# Editing a nanobody against a Pseudomonas phage tail assembly chaperone-like protein

The starting design is a 122-residue nanobody that lies across a helical face of its target, a phage tail assembly chaperone-like domain-containing protein from an unclassified Pseudomonas. Every structure and binding verdict here comes from computation rather than experiment.

Target: MPALVDVADQDDERAADEERYWRDTEIESIKWLRERHRDETEQAQKNTLTVDQYKELLAYIQTLRDWPQLEGFPGAEHRPVAPPWIAEHIRSGH

Starting nanobody: QVQLAESGGGLVQAGGSLRLSCAASGRIDSSSPMGWFRQAPGKERDFVAGIVGSGDKTYYADSVKGRFTITRDNYKNTLYLQMDSLKPEDTAVYYCKGIFPDWSSGRAYVVWGQGTLVTVSS

Computed backbone of the complex, before any changes:
């Protein structure tokens, strides 16, 4: 396009920036669970997450970090899938 | 839980500027991802700008990059959107979004404000 960028090109660029924002937001929203688990372990307290949940959390965080390099990026329908139990720790404020 | 309230919307001519504010009822900091979204009549709510992480990493939709600037003031618990070089296509209701952990419940909450209308006339 010599003088104009069509709508489809702009939507693709918007999608990538939005997906990076989503990825960073998702990491920030769940990494407190990792920090809580570490604190509980260091203080010899009963962990809120099971060992398996903690492992799943760490793997999910790493997959999120890699999202821009994964197949399907920046298609929102191809986003990394959270472990099902994570939804219990993220709630709408409405 | 934290509540968000937007202000600063209004009617402005193309080429003009507005500054939107989003006041939070509680502490905001690098652990509270925040962003601005907008919804034009008959359209889905679209991403505009976001601010995330301890370094205040910012992201912008391509359509606003270079014209809009997102910032936050953790002392005032307020998120801002400076909008310069406004175009009629920027006309929309603008929404503030944040994610806030509640350590006592062990949960995090996604919170939206009620929105502020921006109208850009040609």

Numbering runs sequentially along each chain, not by an antibody scheme. The binder's Pro33, Phe47, Val52 and Tyr59 cover the target helix around Tyr21, Asp24 and Glu28. In CDR3, Pro101 and Trp103 meet target Trp32, while Ala108 and Val110 pair through their backbones with the target's C-terminal stretch, from His89 to Gly93. Each new design is compared with its parent, the best design so far.

## CDR2 and CDR3

The I51R/Y59R/V110T design is predicted to be a weaker binder than the parent. It has no reliable pose, so only the old contacts offer clues. Binder Ile51 grazes target Tyr21, Tyr59 rests against Arg20, Tyr21 and Asp24, and Val110 makes backbone bonds to Arg91 and Gly93. Losing the Tyr59 ring may hurt, but the edits cannot be separated.

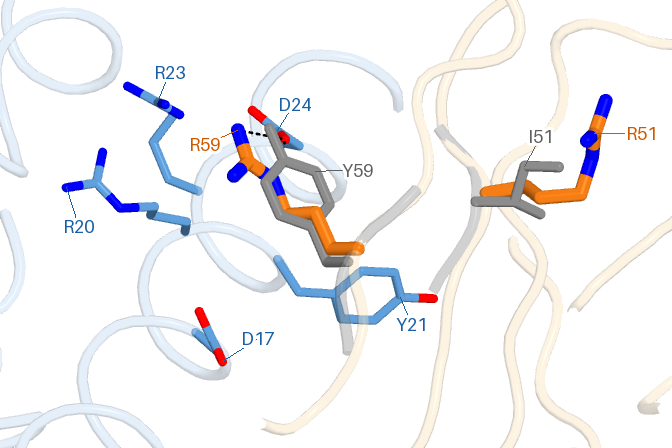
Y59R and I51R near target Arg20, Tyr21 and Asp24, with old side chains gray, new ones orange and target residues blue. The close-ups each come from a single predicted structure, whose polar contacts are dashed; the description keeps to bonds found in a majority of the models.

In R107K/V111G, predicted recognition of the target is about equal to the parent's. Like the arginine, binder Lys107 hydrogen-bonds to the backbone of target Glu88 and touches His89 and Arg91. Its charge no longer sits close to that of Arg91, but this brings no net gain. Gly111 gives up only a glancing contact with target Gly93.

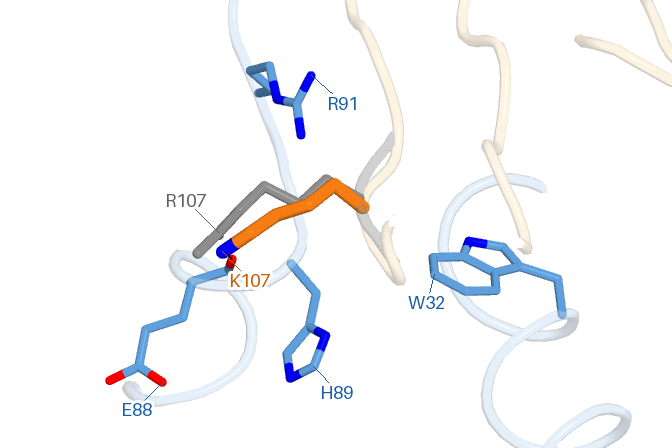
R107K beside target Glu88, His89 and Arg91.

With P101I/W103Y/S105A applied, predicted binding is greatly enhanced, and this design becomes the parent. Binder Ile101 and Tyr103 both keep contact with target Trp32, and the backbone of Tyr103 gains a hydrogen bond to Arg36. Ala105, like the serine, makes no lasting contact. Elsewhere, binder Tyr59 reaches target Asp17 and Ile99 leaves Ser29. Replacing proline may let the loop settle better around Trp32, though the gain belongs to the three edits together.

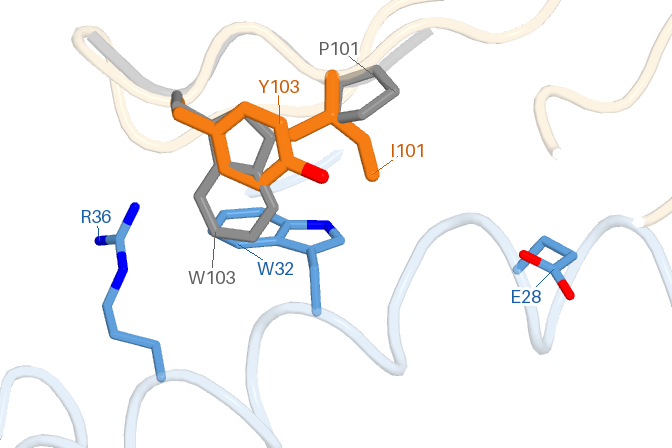
W103Y and P101I near target Glu28, Trp32 and Arg36.

## The face around target Tyr21 and Asp24

V52K is expected to bind less strongly than the parent. Binder Val52 sits among target Tyr21, Asp24 and Glu28, whereas lysine touches only Asp24 and forms no salt bridge. Binder Tyr59 also loses its packing against Asp24, although the Gly35 backbone gains a bond to Tyr21. Despite the nearby acids, this spot seems to suit a compact nonpolar side chain better than a positive charge.

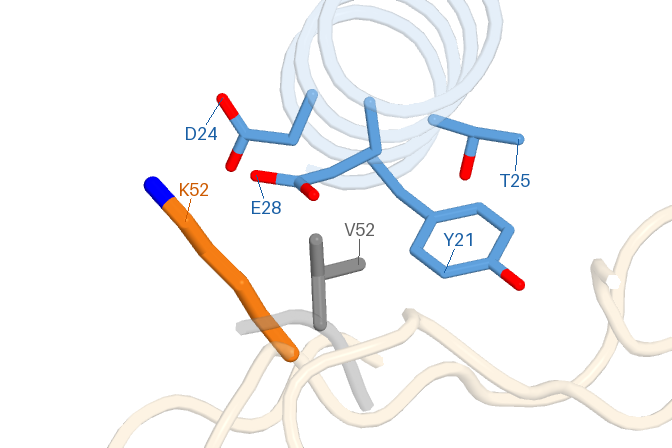
V52K among target Tyr21, Asp24, Thr25 and Glu28.

G53P/Y109F is classed as strongly affinity-reducing in the model. Binder Pro53 presses against target Glu28, which glycine only brushes, and Phe109 keeps the tyrosine's contact with Arg91. Binder Lys65 gains a salt bridge to target Asp17, but Val52 comes off Tyr21. Proline may distort CDR2, although a cost from the missing Tyr109 hydroxyl cannot be excluded.

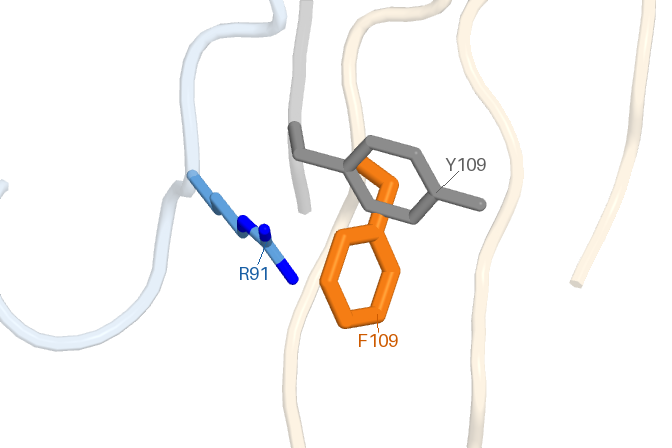
Y109F beside target Arg91.

The V52I design is about the same as the parent in predicted binding. Binder Ile52 keeps valine's contacts with target Tyr21, Asp24 and Glu28 and adds Thr25. Either branched hydrophobic residue appears to fit, and the extra carbon earns nothing clear, so valine stays.

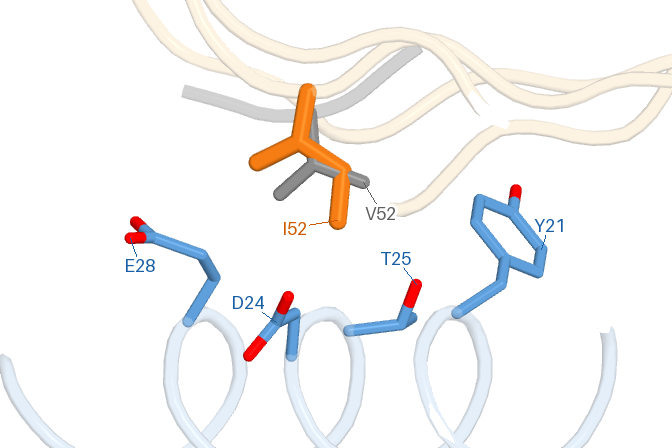
V52I among target Tyr21, Asp24, Thr25 and Glu28.

In Y59I/I99L/Y109F, modelled recognition is far poorer than in the parent. Binder Ile59 still touches target Asp17 and Tyr21, but loses Arg20 and Asp24, including the hydrogen bond to Asp24. Leu99 shifts from target Thr25 to Glu28 and Ser29, while Phe109 stays against Arg91. The backbone bonds from binder Tyr60 to target Asp17 and binder Tyr103 to target Arg36 also disappear. Losing Tyr59 is a plausible cause, though not an isolated one.

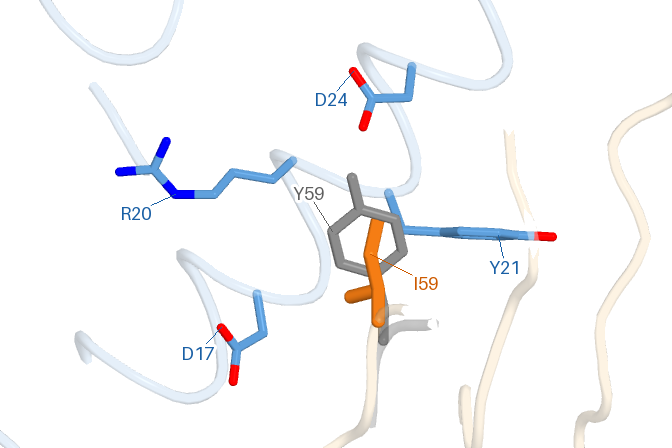
Y59I beside target Asp17, Arg20, Tyr21 and Asp24.

With Y59N/Y103N/G106L, binding is predicted to fall sharply. CDR3 actually gains contacts: binder Asn103 adds a side-chain hydrogen bond to target Arg36, and Leu106 nestles among Trp32, Arg36, Thr48 and His89. But Asn59 only skims the helix that tyrosine covers, and binder Met34 and Val52 lose their contacts with target Tyr21. That pattern points to position 59, where asparagine probably lacks the reach and broad surface of the ring.

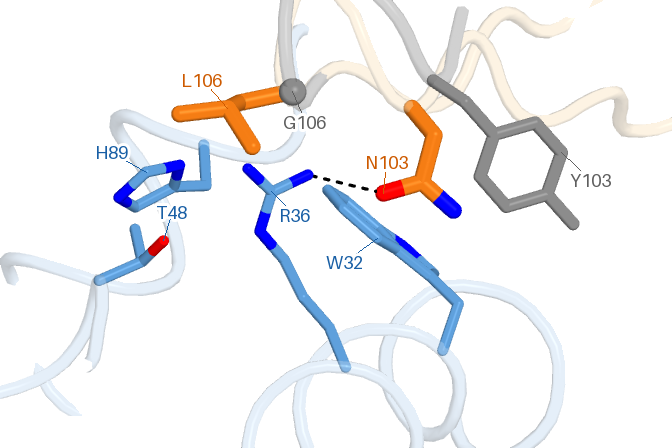
G106L and Y103N near target Trp32, Arg36, Thr48 and His89.

## CDR1 along the target helix

P33D/Y109H is expected to bind far less strongly than the parent. In the parent, binder Pro33 lies against target Thr25 and Glu28, and Tyr109 against Arg91. The model cannot place the edited nanobody reliably. An aspartate near target Asp24 and Glu28 could be repelled, but the histidine may contribute too.

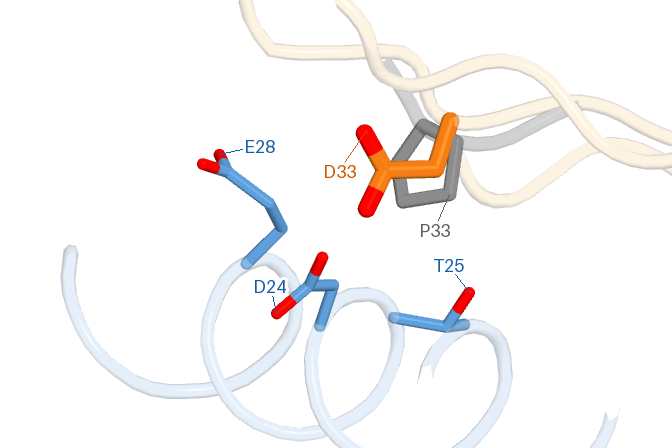
P33D laid onto the earlier design's pose, near target Asp24, Thr25 and Glu28.

G35Y on its own is predicted to be strongly affinity-reducing. Binder Gly35 lies just within reach of target Tyr21, and with tyrosine there, no dependable pose emerges. The likely explanation is crowding: glycine leaves room for the target's ring, and a second ring would compete for that space.

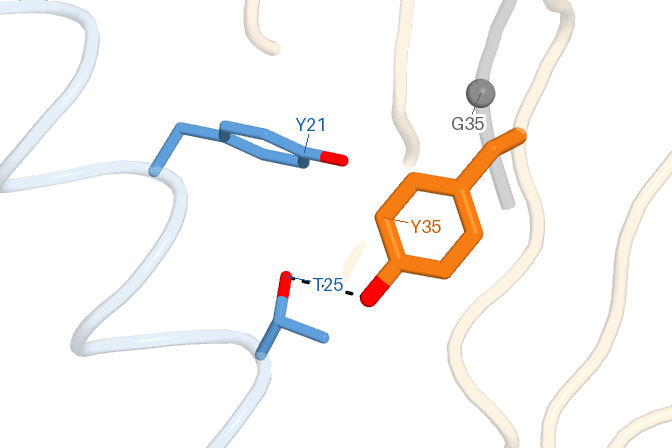
G35Y near target Tyr21 and Thr25.

The S31N design shows no real difference from the parent in computed binding. Serine and asparagine alike only brush target Glu28, as expected for a small polar swap at the rim of the interface. It is not kept.

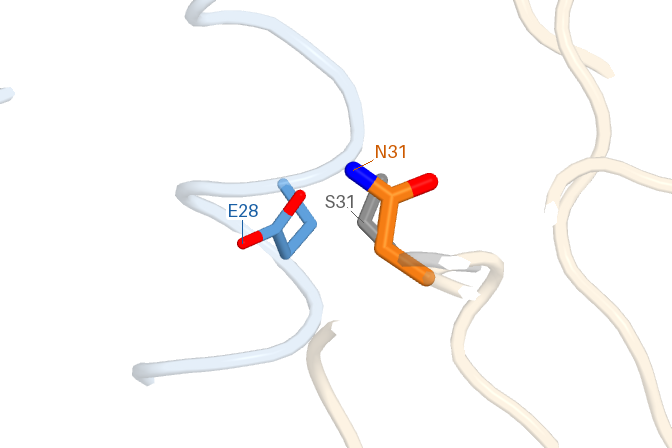
S31N near target Glu28.

## CDR3 from target Trp32 to the C-terminal strand

In G55D/I101P, predicted recognition is poorer than in the parent. Binder position 55 stays clear of the target with either residue. Restoring Pro101 loses the isoleucine's contact with target Trp32, and the backbone bond from binder Tyr103 to target Arg36 goes too. This suggests that Ile101 helps seat the loop, although Asp55 could have an indirect effect.

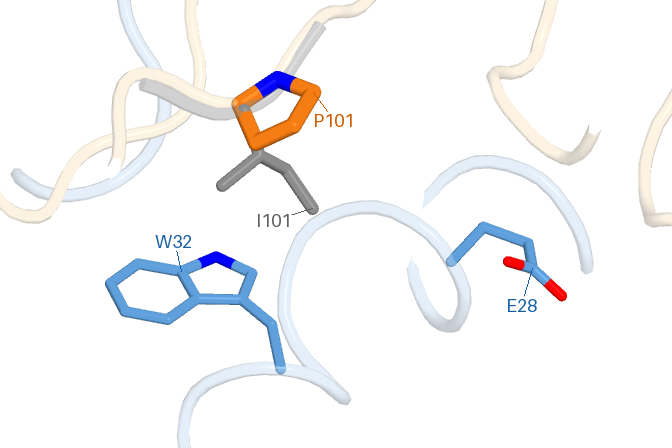
I101P near target Glu28 and Trp32.

With S54E/Y103N applied, predicted binding is enhanced, and this design becomes the parent. Binder Glu54, like the serine, has no persistent target contact. Asn103 keeps the backbone bond to target Arg36 but gives up tyrosine's packing against Trp32, while binder Ile99 regains target Ser29. These contacts do not clearly explain the gain, but they suggest that position 103 needs no aromatic ring.

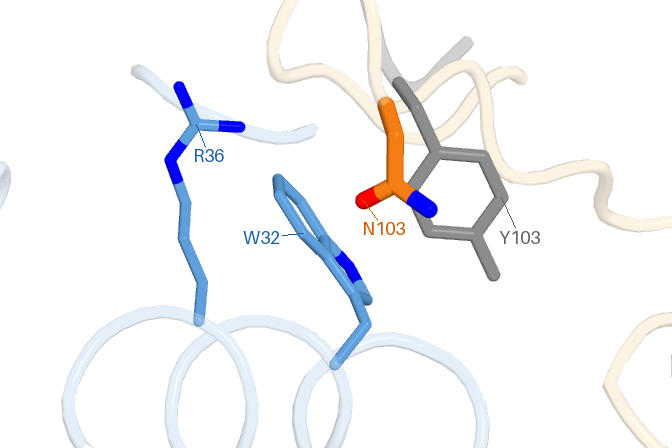
Y103N beside target Trp32 and Arg36.

G50A/N103E is expected to bind much less strongly than the parent, and it yields no trustworthy pose. Binder Gly50 lies at the edge of target Tyr21, where even a methyl group might crowd the ring. Glu103 replaces the asparagine whose backbone bonds to target Arg36. Whatever attraction glutamate might offer that arginine, it does not rescue the pair, and either edit could be responsible.

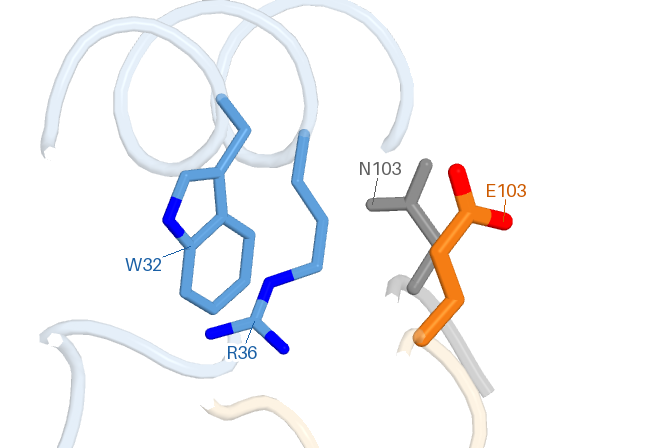
N103E near target Trp32 and Arg36.

G106L alone is classed as affinity-enhancing in the model, and it is carried forward. Binder Gly106 only grazes target Trp32, Arg36 and His89. Leucine fits against Trp32, Arg36 and Thr48, its backbone bonds to His89, and binder Asn103 comes into contact with Trp32. It appears to fill a hollow that glycine leaves open. With Asn103 and Leu106 now both in the parent, Y59N looks still more likely to explain the drop in Y59N/Y103N/G106L.

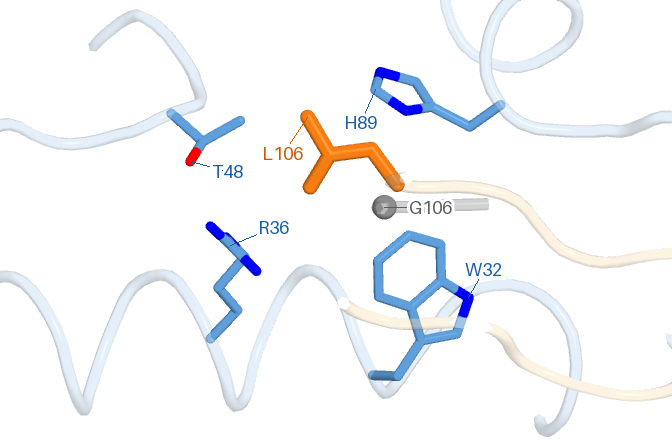
G106L among target Trp32, Arg36, Thr48 and His89.

The L106G/Y109V design is a weaker binder than the parent by prediction. Binder Gly106 gives up leucine's packing and the backbone bond to target His89, while Val109 only skims Arg91, where tyrosine lies against it. Binder Asn103 also slips off target Trp32, and Ile101 off Ser29. Undoing G106L could account for the decline, so the cost of valine is uncertain.

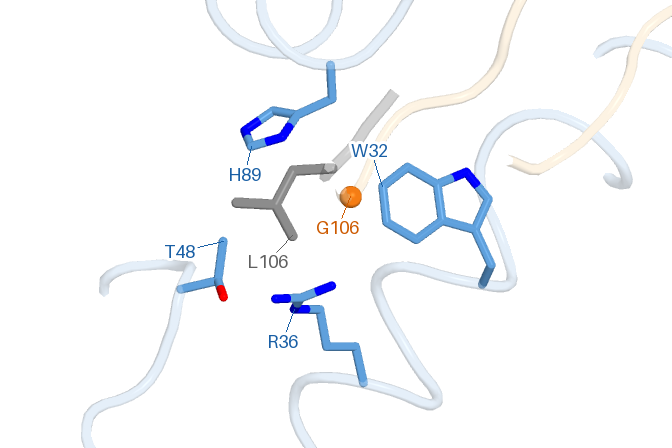
L106G among target Trp32, Arg36, Thr48 and His89.

In L106I, modelled recognition roughly equals the parent's. Binder Ile106 meets the same target residues, Trp32, Arg36 and Thr48, and retains the backbone bond to His89. Hydrophobic bulk seems to matter more here than where the side chain branches. Leucine stays.

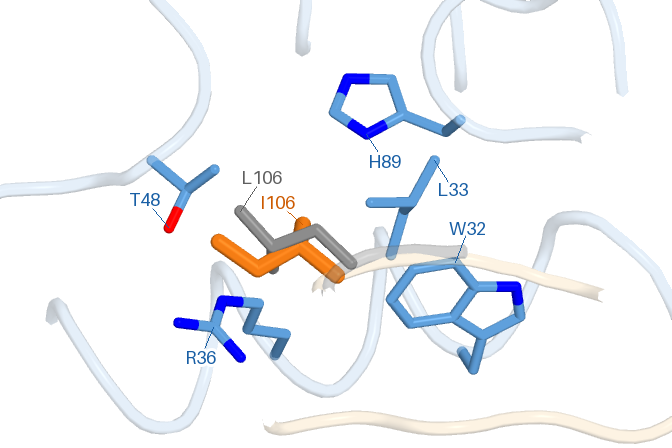
L106I among target Trp32, Leu33, Arg36, Thr48 and His89.

With L106G/Y109V/V110I applied, predicted binding is reduced. Binder Gly106 keeps the backbone bond to target His89 this time but loses the side-chain packing, and Val109 again makes only slight contact with Arg91. Ile110 preserves the backbone pairing with target Arg91 and Gly93, and touches Ile90 in place of Ser92. That does not make up for the other two edits.

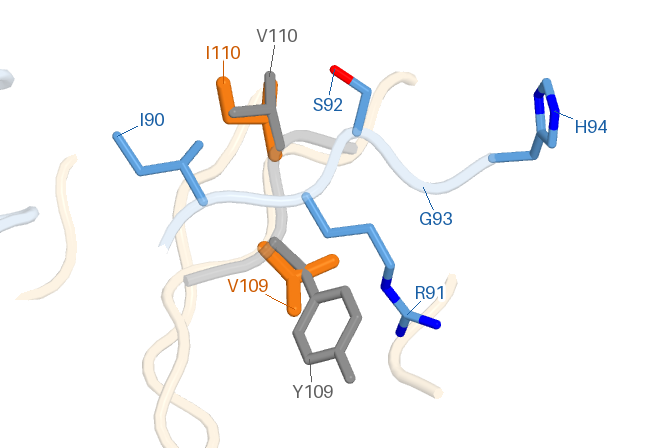
V110I and Y109V along target Ile90, Arg91, Ser92, Gly93 and His94.

## The resulting interface

The best design overall carries S54E/P101I/W103N/S105A/G106L. It is predicted to bind far better than the start, with a confidently modelled interface in which binder Asn103 bonds to target Arg36 through both backbone and side chain.

Final nanobody: QVQLAESGGGLVQAGGSLRLSCAASGRIDSSSPMGWFRQAPGKERDFVAGIVGEGDKTYYADSVKGRFTITRDNYKNTLYLQMDSLKPEDTAVYYCKGIFIDNSALRAYVVWGQGTLVTVSS

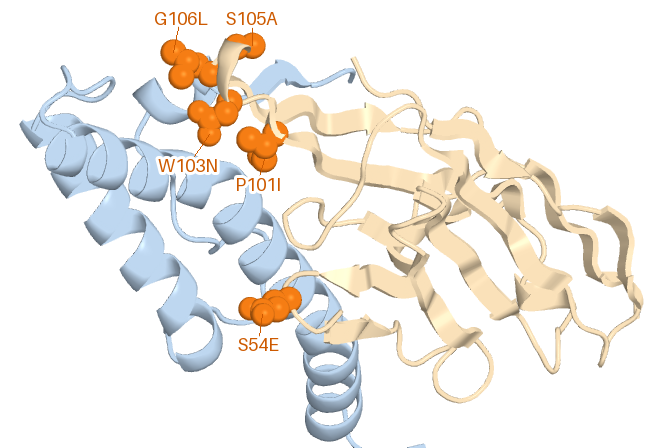
The final complex, with the target pale blue, the binder pale orange and side chains that differ from the start as orange spheres.

## What the predictions favor

Around target Tyr21, the predictions favor close packing with room left for the ring. Binder Phe37 and Phe47 contact it, position 52 takes valine or isoleucine, and Tyr59 spans the helix while hydrogen-bonding to target Asp24. Every design that replaces Tyr59 fares worse, though always alongside other edits. Avoid lysine at 52 and a bulky residue at 35. Alanine at 50, aspartate at 33 and proline at 53 are suspect on less direct evidence.

Around target Trp32 and Arg36, they favor leucine or isoleucine at binder position 106, the clearest gain from a single edit. Isoleucine at 101 and asparagine at 103 belong to the best combination, with their individual contributions less certain. Glu54 and Ala105 have no evident contact role.

Along the target's C-terminal strand, the favored designs keep the backbone pairing of binder Ala108 and Val110, with Tyr109 lying against target Arg91. No design that replaces Tyr109 matches its parent, although that position is never edited alone. Overall, the predictions favor nonpolar side chains sized to the available space, supported by backbone hydrogen bonds, over charges added simply because an opposite charge is nearby.